# Mutating a minibinder against the enamine deaminase RidA

Target, bacterial RidA: MKAIYLPDQPRPKGHYAPAMVHNNTVYVSGQLPVDKQGAIQLGTLEEQTELCLRNMEAVLKASGSDLQHVLKTTIYISDITYWPSVNEVYARIMGDHRPARAIVPAGPLHYGCLVEIECIAALSGN

Starting minibinder: MSFREIILKELRKLFREHAKKHPSKSLLEVQRNIERMLETNPDMSEEDMLENYERIKKYLEKQ

Predicted starting complex, target first:
């Protein structure tokens, strides 16, 4: 099994890797709305959701996968009322690909973030 | 005043001062979220509370 780190970003300070790869499967840690320098971006709910998905995409690509190979997505929101806006941004970015999904009202998230997204994906192959 | 009470007071001041310059609905939700997190996690370390505060402060200072 192999841990995946992004070469253009600092390593996480917490006890986790950005992703783990095993048996042609990628396990991506929860993505917060951070920029490439790791700074939290606390824009609108829609902006935070899109940034989480783009951060997830970057980790997938570094792992040998992409958004089109996502098998399961779990989306954590700090308030149930965010569900419609998060769903709309998610659908736009994922397009025609419809992996298994849960959107979970999780209560407060770190750093005041409104959304956090994790996924499991298949490797895209060579 | 406890460390938690100090952090909450400083967060409220930080958001209030920023809102005078840049009103934002999303930042009101962020403020509510971080306050609830601090209130519902009584065992959070002082180091973790400070890290949360500093990350939010850094973001707001860049706006």
């Amino acid at each position: 099994m192999k841990a995946i780190y992004l070469p253009d970003q600092p390593r996480p300070k917490g006890h986790y890797a950005p992703a783990m790869v095993h048996n042609n499967t990628v396990y991506v840690s929860g993505q917060l709305p951070v920029d490439k320098q790791g700074a939290i971006q606390l824009g609108t709910l829609e902006e935070q959701t899109e940034l989480c998905l783009r951060n997830m995409e970057a980790v997938l690509k570094a792992s040998g996968s992409d958004l089109q190979h996502v098998l399961k997505t779990t989306i954590y929101i700090s308030d149930i009322t965010y569900w419609p806006s998060v769903n709309e941004v998610y659908a736009r970015i994922m397009g025609d690909h419809r992996p298994a999904r849960a959107i979970v009202p999780a209560g407060p998230l770190h750093y005041g973030c409104l959304v956090e997204i994790e996924c499991i994906a298949a490797l895209s192959g060579n | 005043m406890s460390f938690r009470e100090i952090i909450l007071k400083e967060l409220r001041k930080l958001f209030r001062e920023h809102a005078k310059k840049h009103p934002s609905k999303s930042l009101l939700e962020v403020q509510r979220n971080i306050e609830r997190m601090l209130e519902t996690n009584p065992d959070m370390s002082e180091e973790d509370m400070l890290e949360n505060y500093e990350r939010i402060k850094k973001y707001l200072e860049k706006q």

The site is mostly loops. The binder's second helix meets target Leu42, Thr44, Asp79, Tyr82 and the loop from Pro108 to Leu114, while its third helix meets target Tyr111, Gly38, Gln41 and Leu42. All structures and outcomes here are computed, with no experimental confirmation. Residues belong to the binder unless assigned to the target.

## Ser26→Val

Q: Is the Ser26→Val design a stronger binder?

A: Yes, it is predicted to be stronger, and becomes the current lead. On helix 2, serine rests against target Thr44; valine reaches target Gly43 too, plausibly because its methyl groups cover more surface. Elsewhere, Asn33 trades two backbone hydrogen bonds for a bond to target Ser78.

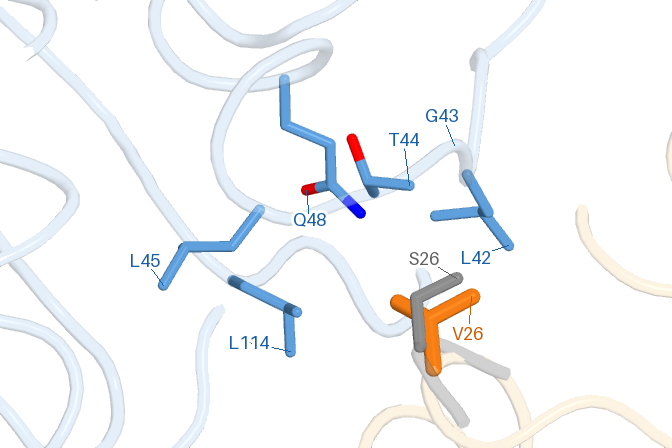
Ser26→Val, with the old side chain gray, the new one orange, and target residues including Gly43 and Thr44 blue. In every panel, a dashed line is a polar contact in that particular model; the description keeps to bonds found in a majority of the models.

## Glu29→Ile/Tyr59→Trp

Q: Glu29→Ile/Tyr59→Trp: keep or toss?

A: Toss; predicted binding worsens sharply. In the current lead, Glu29 hydrogen-bonds to target Tyr82, while Tyr59, on helix 3, lies along target Ile40, Gln41 and Leu42 and bonds to the Leu42 backbone. Isoleucine cannot replace glutamate's bond, and tryptophan may be too bulky, but this design cannot be placed reliably.

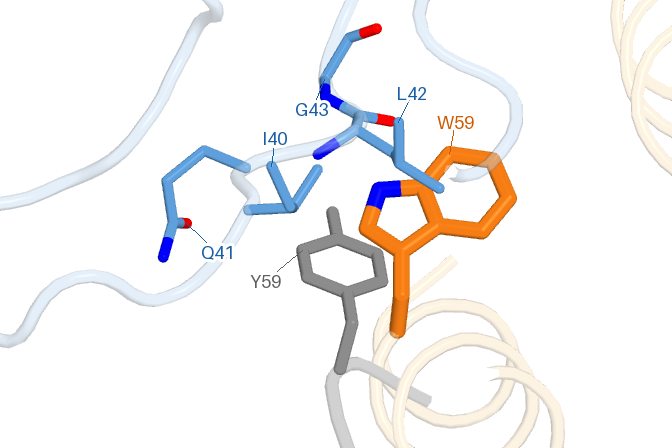
Tyr59→Trp beside target Ile40, Gln41 and Leu42.

## Asn33→Gln/Arg55→Phe

Q: Should we worry that Asn33→Gln/Arg55→Phe might wreck binding?

A: Yes, binding is predicted to be far worse. The longer Gln33 hydrogen-bonds to target Tyr82 instead of Ser78. Phe55 keeps contact with target Ile40 and Tyr111 and adds Leu42, but loses arginine's bond to the target Gly38 backbone. Either polar change could be responsible.

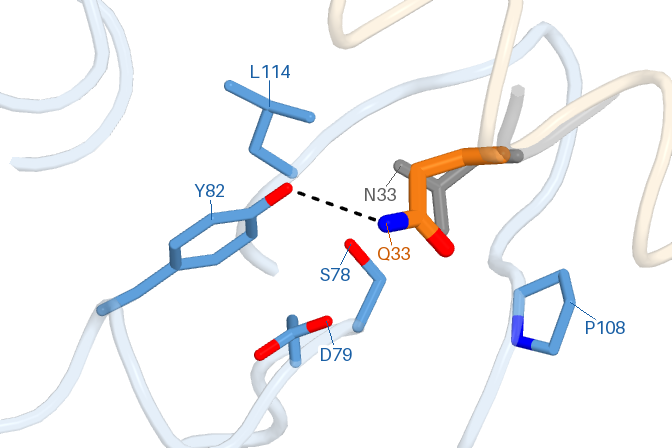
Asn33→Gln near target Ser78 and Tyr82.

## Leu27→Ile/Tyr59→Asp

Q: Does Leu27→Ile/Tyr59→Asp make the binder hold the target better?

A: No, modelled binding is much worse, and no dependable arrangement emerges. Leu27 only grazes target Leu42, so suspicion falls on exchanging Tyr59's broad ring for a short, charged group beside nonpolar residues.

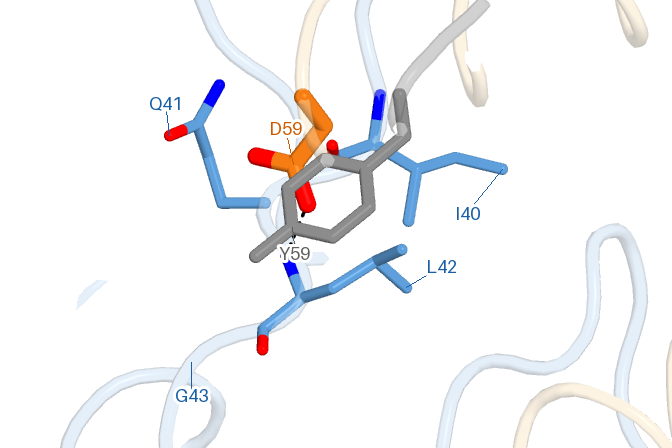
Tyr59→Asp beside target Ile40, Gln41 and Leu42.

## Glu51→Asp/Arg55→Gln

Q: Is the Glu51→Asp/Arg55→Gln design a stronger binder?

A: Yes, stronger by prediction, and both helix 3 mutations join the current lead. Asp51 keeps glutamate's hydrogen bond to target Tyr111 and adds a salt bridge to target Lys13. Arginine bonded to the target backbone at Gly38; glutamine, whose amide both donates and accepts hydrogen bonds, engages it at Gly38 and Ile40.

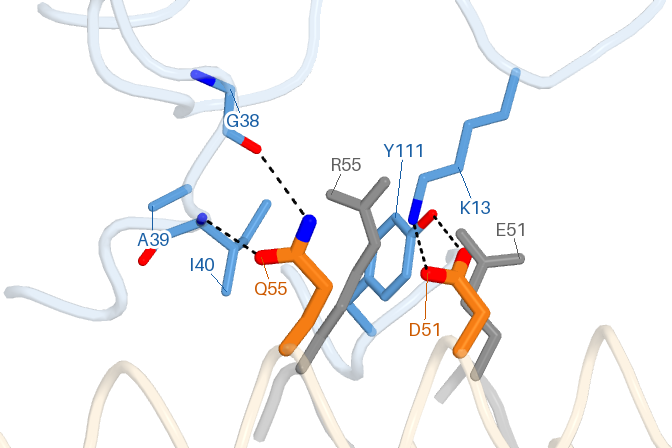
Glu51→Asp/Arg55→Gln among target Lys13, Gly38, Ile40 and Tyr111.

## Ile34→Leu

Q: Ile34→Leu: keep or toss?

A: Either; predicted binding is about the same, and the current lead retains isoleucine. Both isomers lean from helix 2 onto target Tyr111. A new hydrogen bond from Asn52 to target His110 brings no evident benefit.

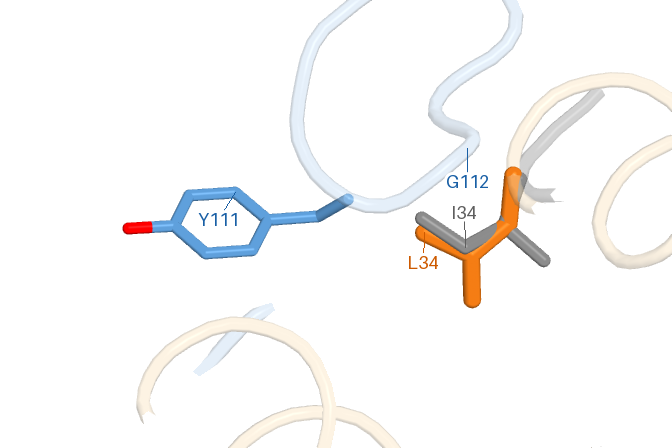
Ile34→Leu beside target Tyr111 and Gly112.

## Val26→Ser/Gln55→Arg

Q: Is there reason to fear Val26→Ser/Gln55→Arg?

A: Yes, binding is expected to worsen. Restoring serine gives up contact with target Gly43, and arginine makes neither of glutamine's backbone bonds here. Asp51, though unchanged, loses its salt bridge to target Lys13.

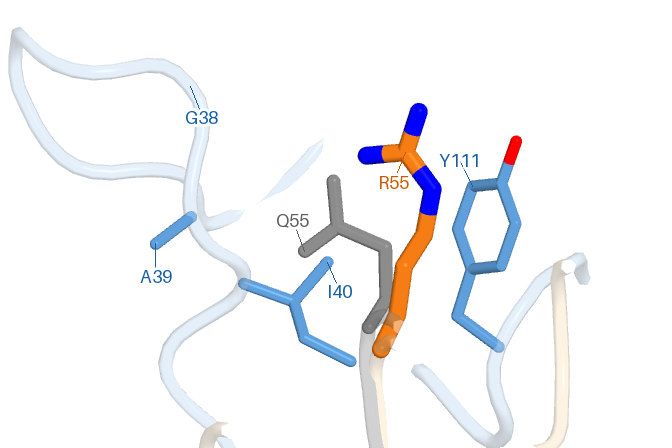
Gln55→Arg near target Gly38, Ile40 and Tyr111.

## Val26→Ser/Met37→Lys

Q: Does Val26→Ser/Met37→Lys improve binding?

A: No, computed binding falls. Serine merely brushes target Gly43 and Thr44, where valine sat snugly. Lys37, on helix 2, keeps methionine's contacts with target Pro108 and His110 and adds Leu109, while Gln55 loses its backbone bonds. Valine's earlier benefit suggests that its removal contributes.

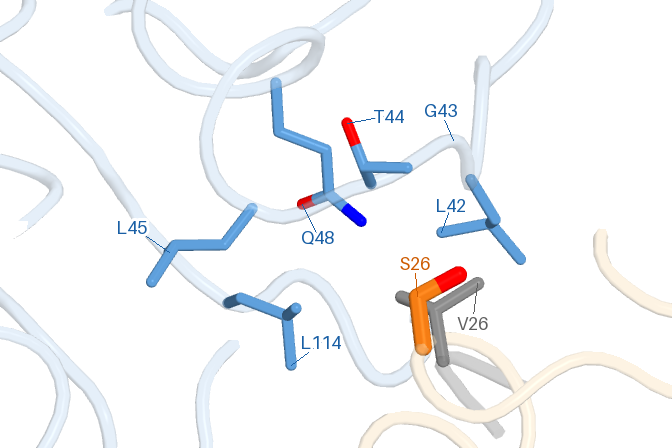
Val26→Ser beside target Leu42, Gly43 and Thr44.

## Ile34→Leu/Gln55→Arg

Q: Is the Ile34→Leu/Gln55→Arg design a stronger binder?

A: No, it is predicted to be weaker. Leu34 still meets target Tyr111, but Arg55 lacks the bond to the target Ile40 backbone, and Asp51's salt bridge disappears again. Since Ile34→Leu alone is neutral, arginine is the likely cause.

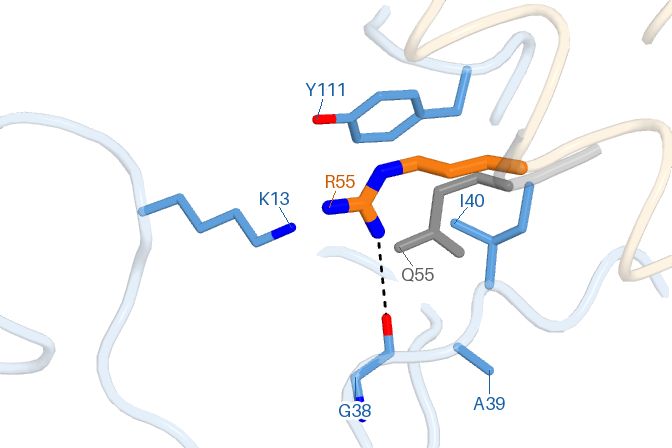
Gln55→Arg with target Lys13, Gly38, Ile40 and Tyr111.

## Glu29→Ala/Met37→Thr

Q: Glu29→Ala/Met37→Thr: keep or toss?

A: Keep; predicted binding improves, making this the current lead. Yet Ala29 gives up the hydrogen bond to target Tyr82, and Thr37 only skims the target loop where methionine pressed on Pro108 and His110. Between them, Asn33 gains contact with target Pro108. Smaller neighbours may let it settle, though the contacts do not fully explain the gain.

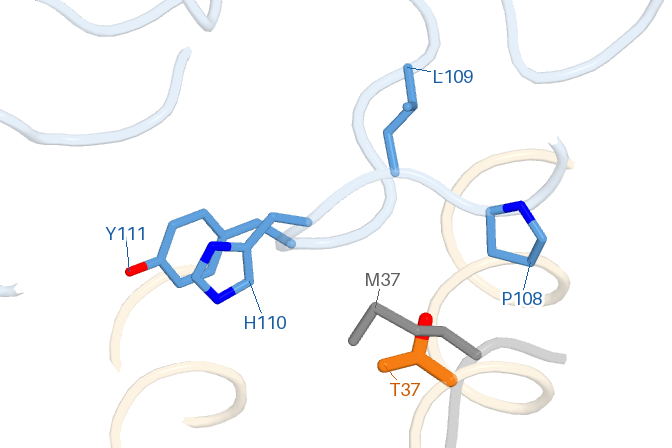
Met37→Thr beside target Pro108, Leu109 and His110.

## Leu27→Met

Q: Should Leu27→Met worry us?

A: Yes, binding is predicted to weaken. Both side chains reach from helix 2 to target Leu42, and Asn33 even gains a bond to the target Cys113 backbone. The contacts leave this loss unexplained.

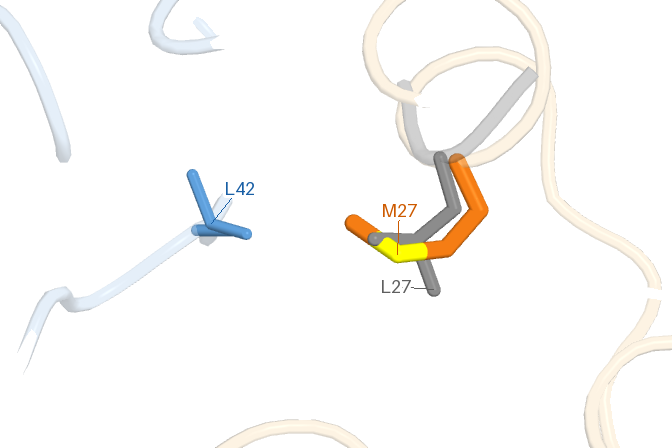
Leu27→Met beside target Leu42.

## Val26→Leu/Asp51→Tyr

Q: Does Val26→Leu/Asp51→Tyr give better binding?

A: No, modelled binding drops steeply, and the binder's placement becomes uncertain. Tyrosine cannot reproduce Asp51's salt bridge to target Lys13, and leucine may crowd the target surface around Thr44, which valine lightly touches. Their effects cannot be separated.

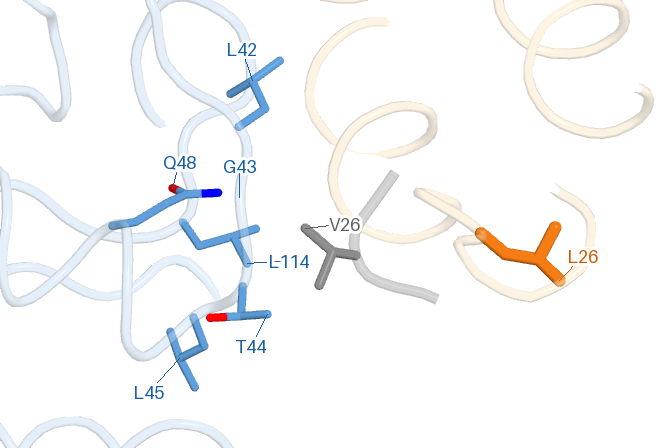
Val26→Leu, laid onto the earlier design's pose, near target Gly43, Thr44 and Leu45.

## Asn52→Ala/Tyr59→Trp

Q: Is the Asn52→Ala/Tyr59→Trp design a stronger binder?

A: No, it is predicted to be far weaker, with no trustworthy complex to inspect. Asn52, on helix 3, sits against target Tyr111 and bonds to its backbone, as Tyr59 does with target Leu42. Replacing both probably disturbs the hold on two loops.

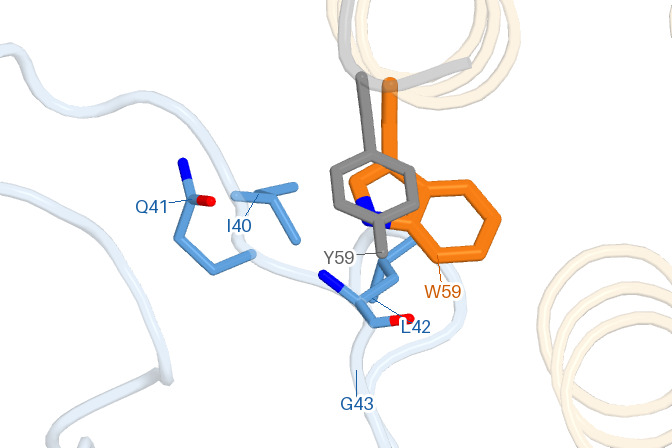
Tyr59→Trp near target Ile40, Gln41 and Leu42.

## Asn33→Ser

Q: Asn33→Ser: keep or toss?

A: Toss; predicted binding worsens greatly, and the binding geometry is unresolved. Asn33 hydrogen-bonds to target Ser78 and the target Gly112 backbone while nestling against target Pro108. Serine is probably too short to span them. This time the loss traces to a single mutation.

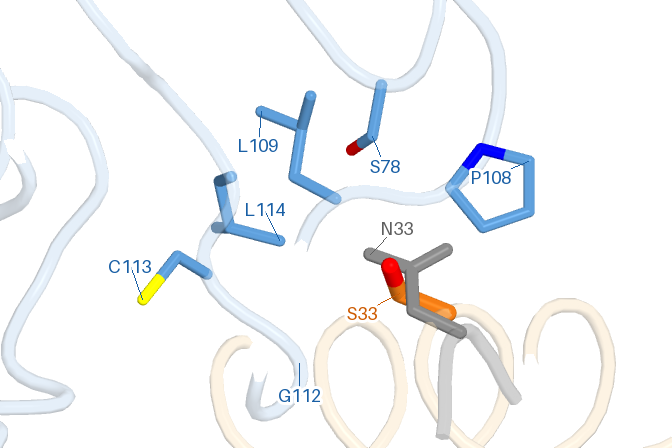
Asn33→Ser among target Ser78, Pro108 and Gly112.

## Gln55→Pro/Tyr59→Arg

Q: Should we worry about Gln55→Pro/Tyr59→Arg?

A: Yes, binding is expected to be far worse, and the new contacts cannot be assigned. The old pair bonds to the target backbone at Gly38, Ile40 and Leu42. Proline lacks a hydrogen-bond donor and may bend helix 3, while arginine lacks tyrosine's ring.

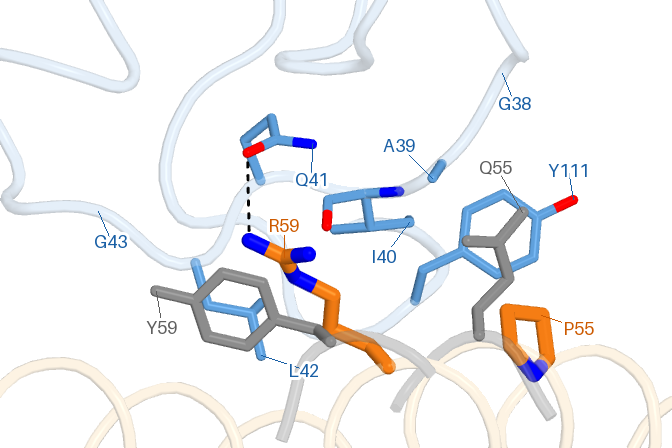
Gln55→Pro/Tyr59→Arg near target Gly38, Ile40, Leu42 and Tyr111.

## Ala29→Val/Thr37→Gln

Q: Does Ala29→Val/Thr37→Gln make binding better?

A: No, computed binding is much worse. Both positions still make only glancing contact, but Asn33 loses its contact with target Pro108 and its bond to the target Gly112 backbone. The larger neighbours may shift it.

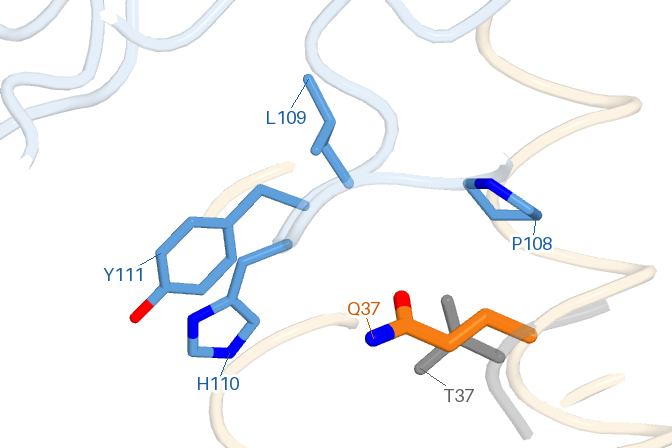
Thr37→Gln beside target Pro108, Leu109, His110 and Tyr111.

## Ser26→Val/Glu29→Ala/Met37→Thr/Glu51→Asp/Arg55→Gln

The best design overall carries these mutations and is predicted to bind far better than the start.

Final sequence: MSFREIILKELRKLFREHAKKHPSKVLLAVQRNIERTLETNPDMSEEDMLDNYEQIKKYLEKQ

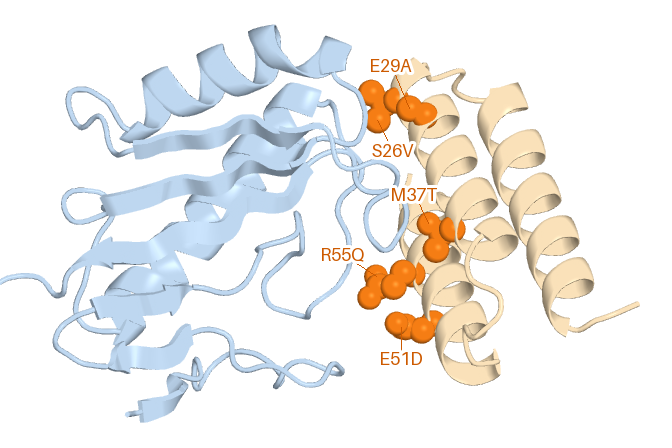
The final complex, with the target pale blue, the binder pale orange, and side chains that differ from the start as orange spheres.

What does RidA want from a binder? The predictions favor polar side chains sized to reach its loop backbones, supported by nonpolar contact. On helix 2, they favor Asn33 bridging target Ser78 and Gly112, with Leu27 and Val30 against target Leu42. Valine is preferred to serine at 26, the small pair Ala29 and Thr37 does well, and 34 accepts isoleucine or leucine.

On helix 3, they favor Asp51 pairing with target Lys13, Asn52 against target Tyr111, and Gln55 and Tyr59 bonding along the target backbone from Gly38 to Leu42.

They argue against serine at 33, methionine at 27 and arginine at 55. Designs that lengthen Asn33, put valine or isoleucine at 29, or replace Tyr59 also fare much worse, although each carries a second mutation that may share the blame.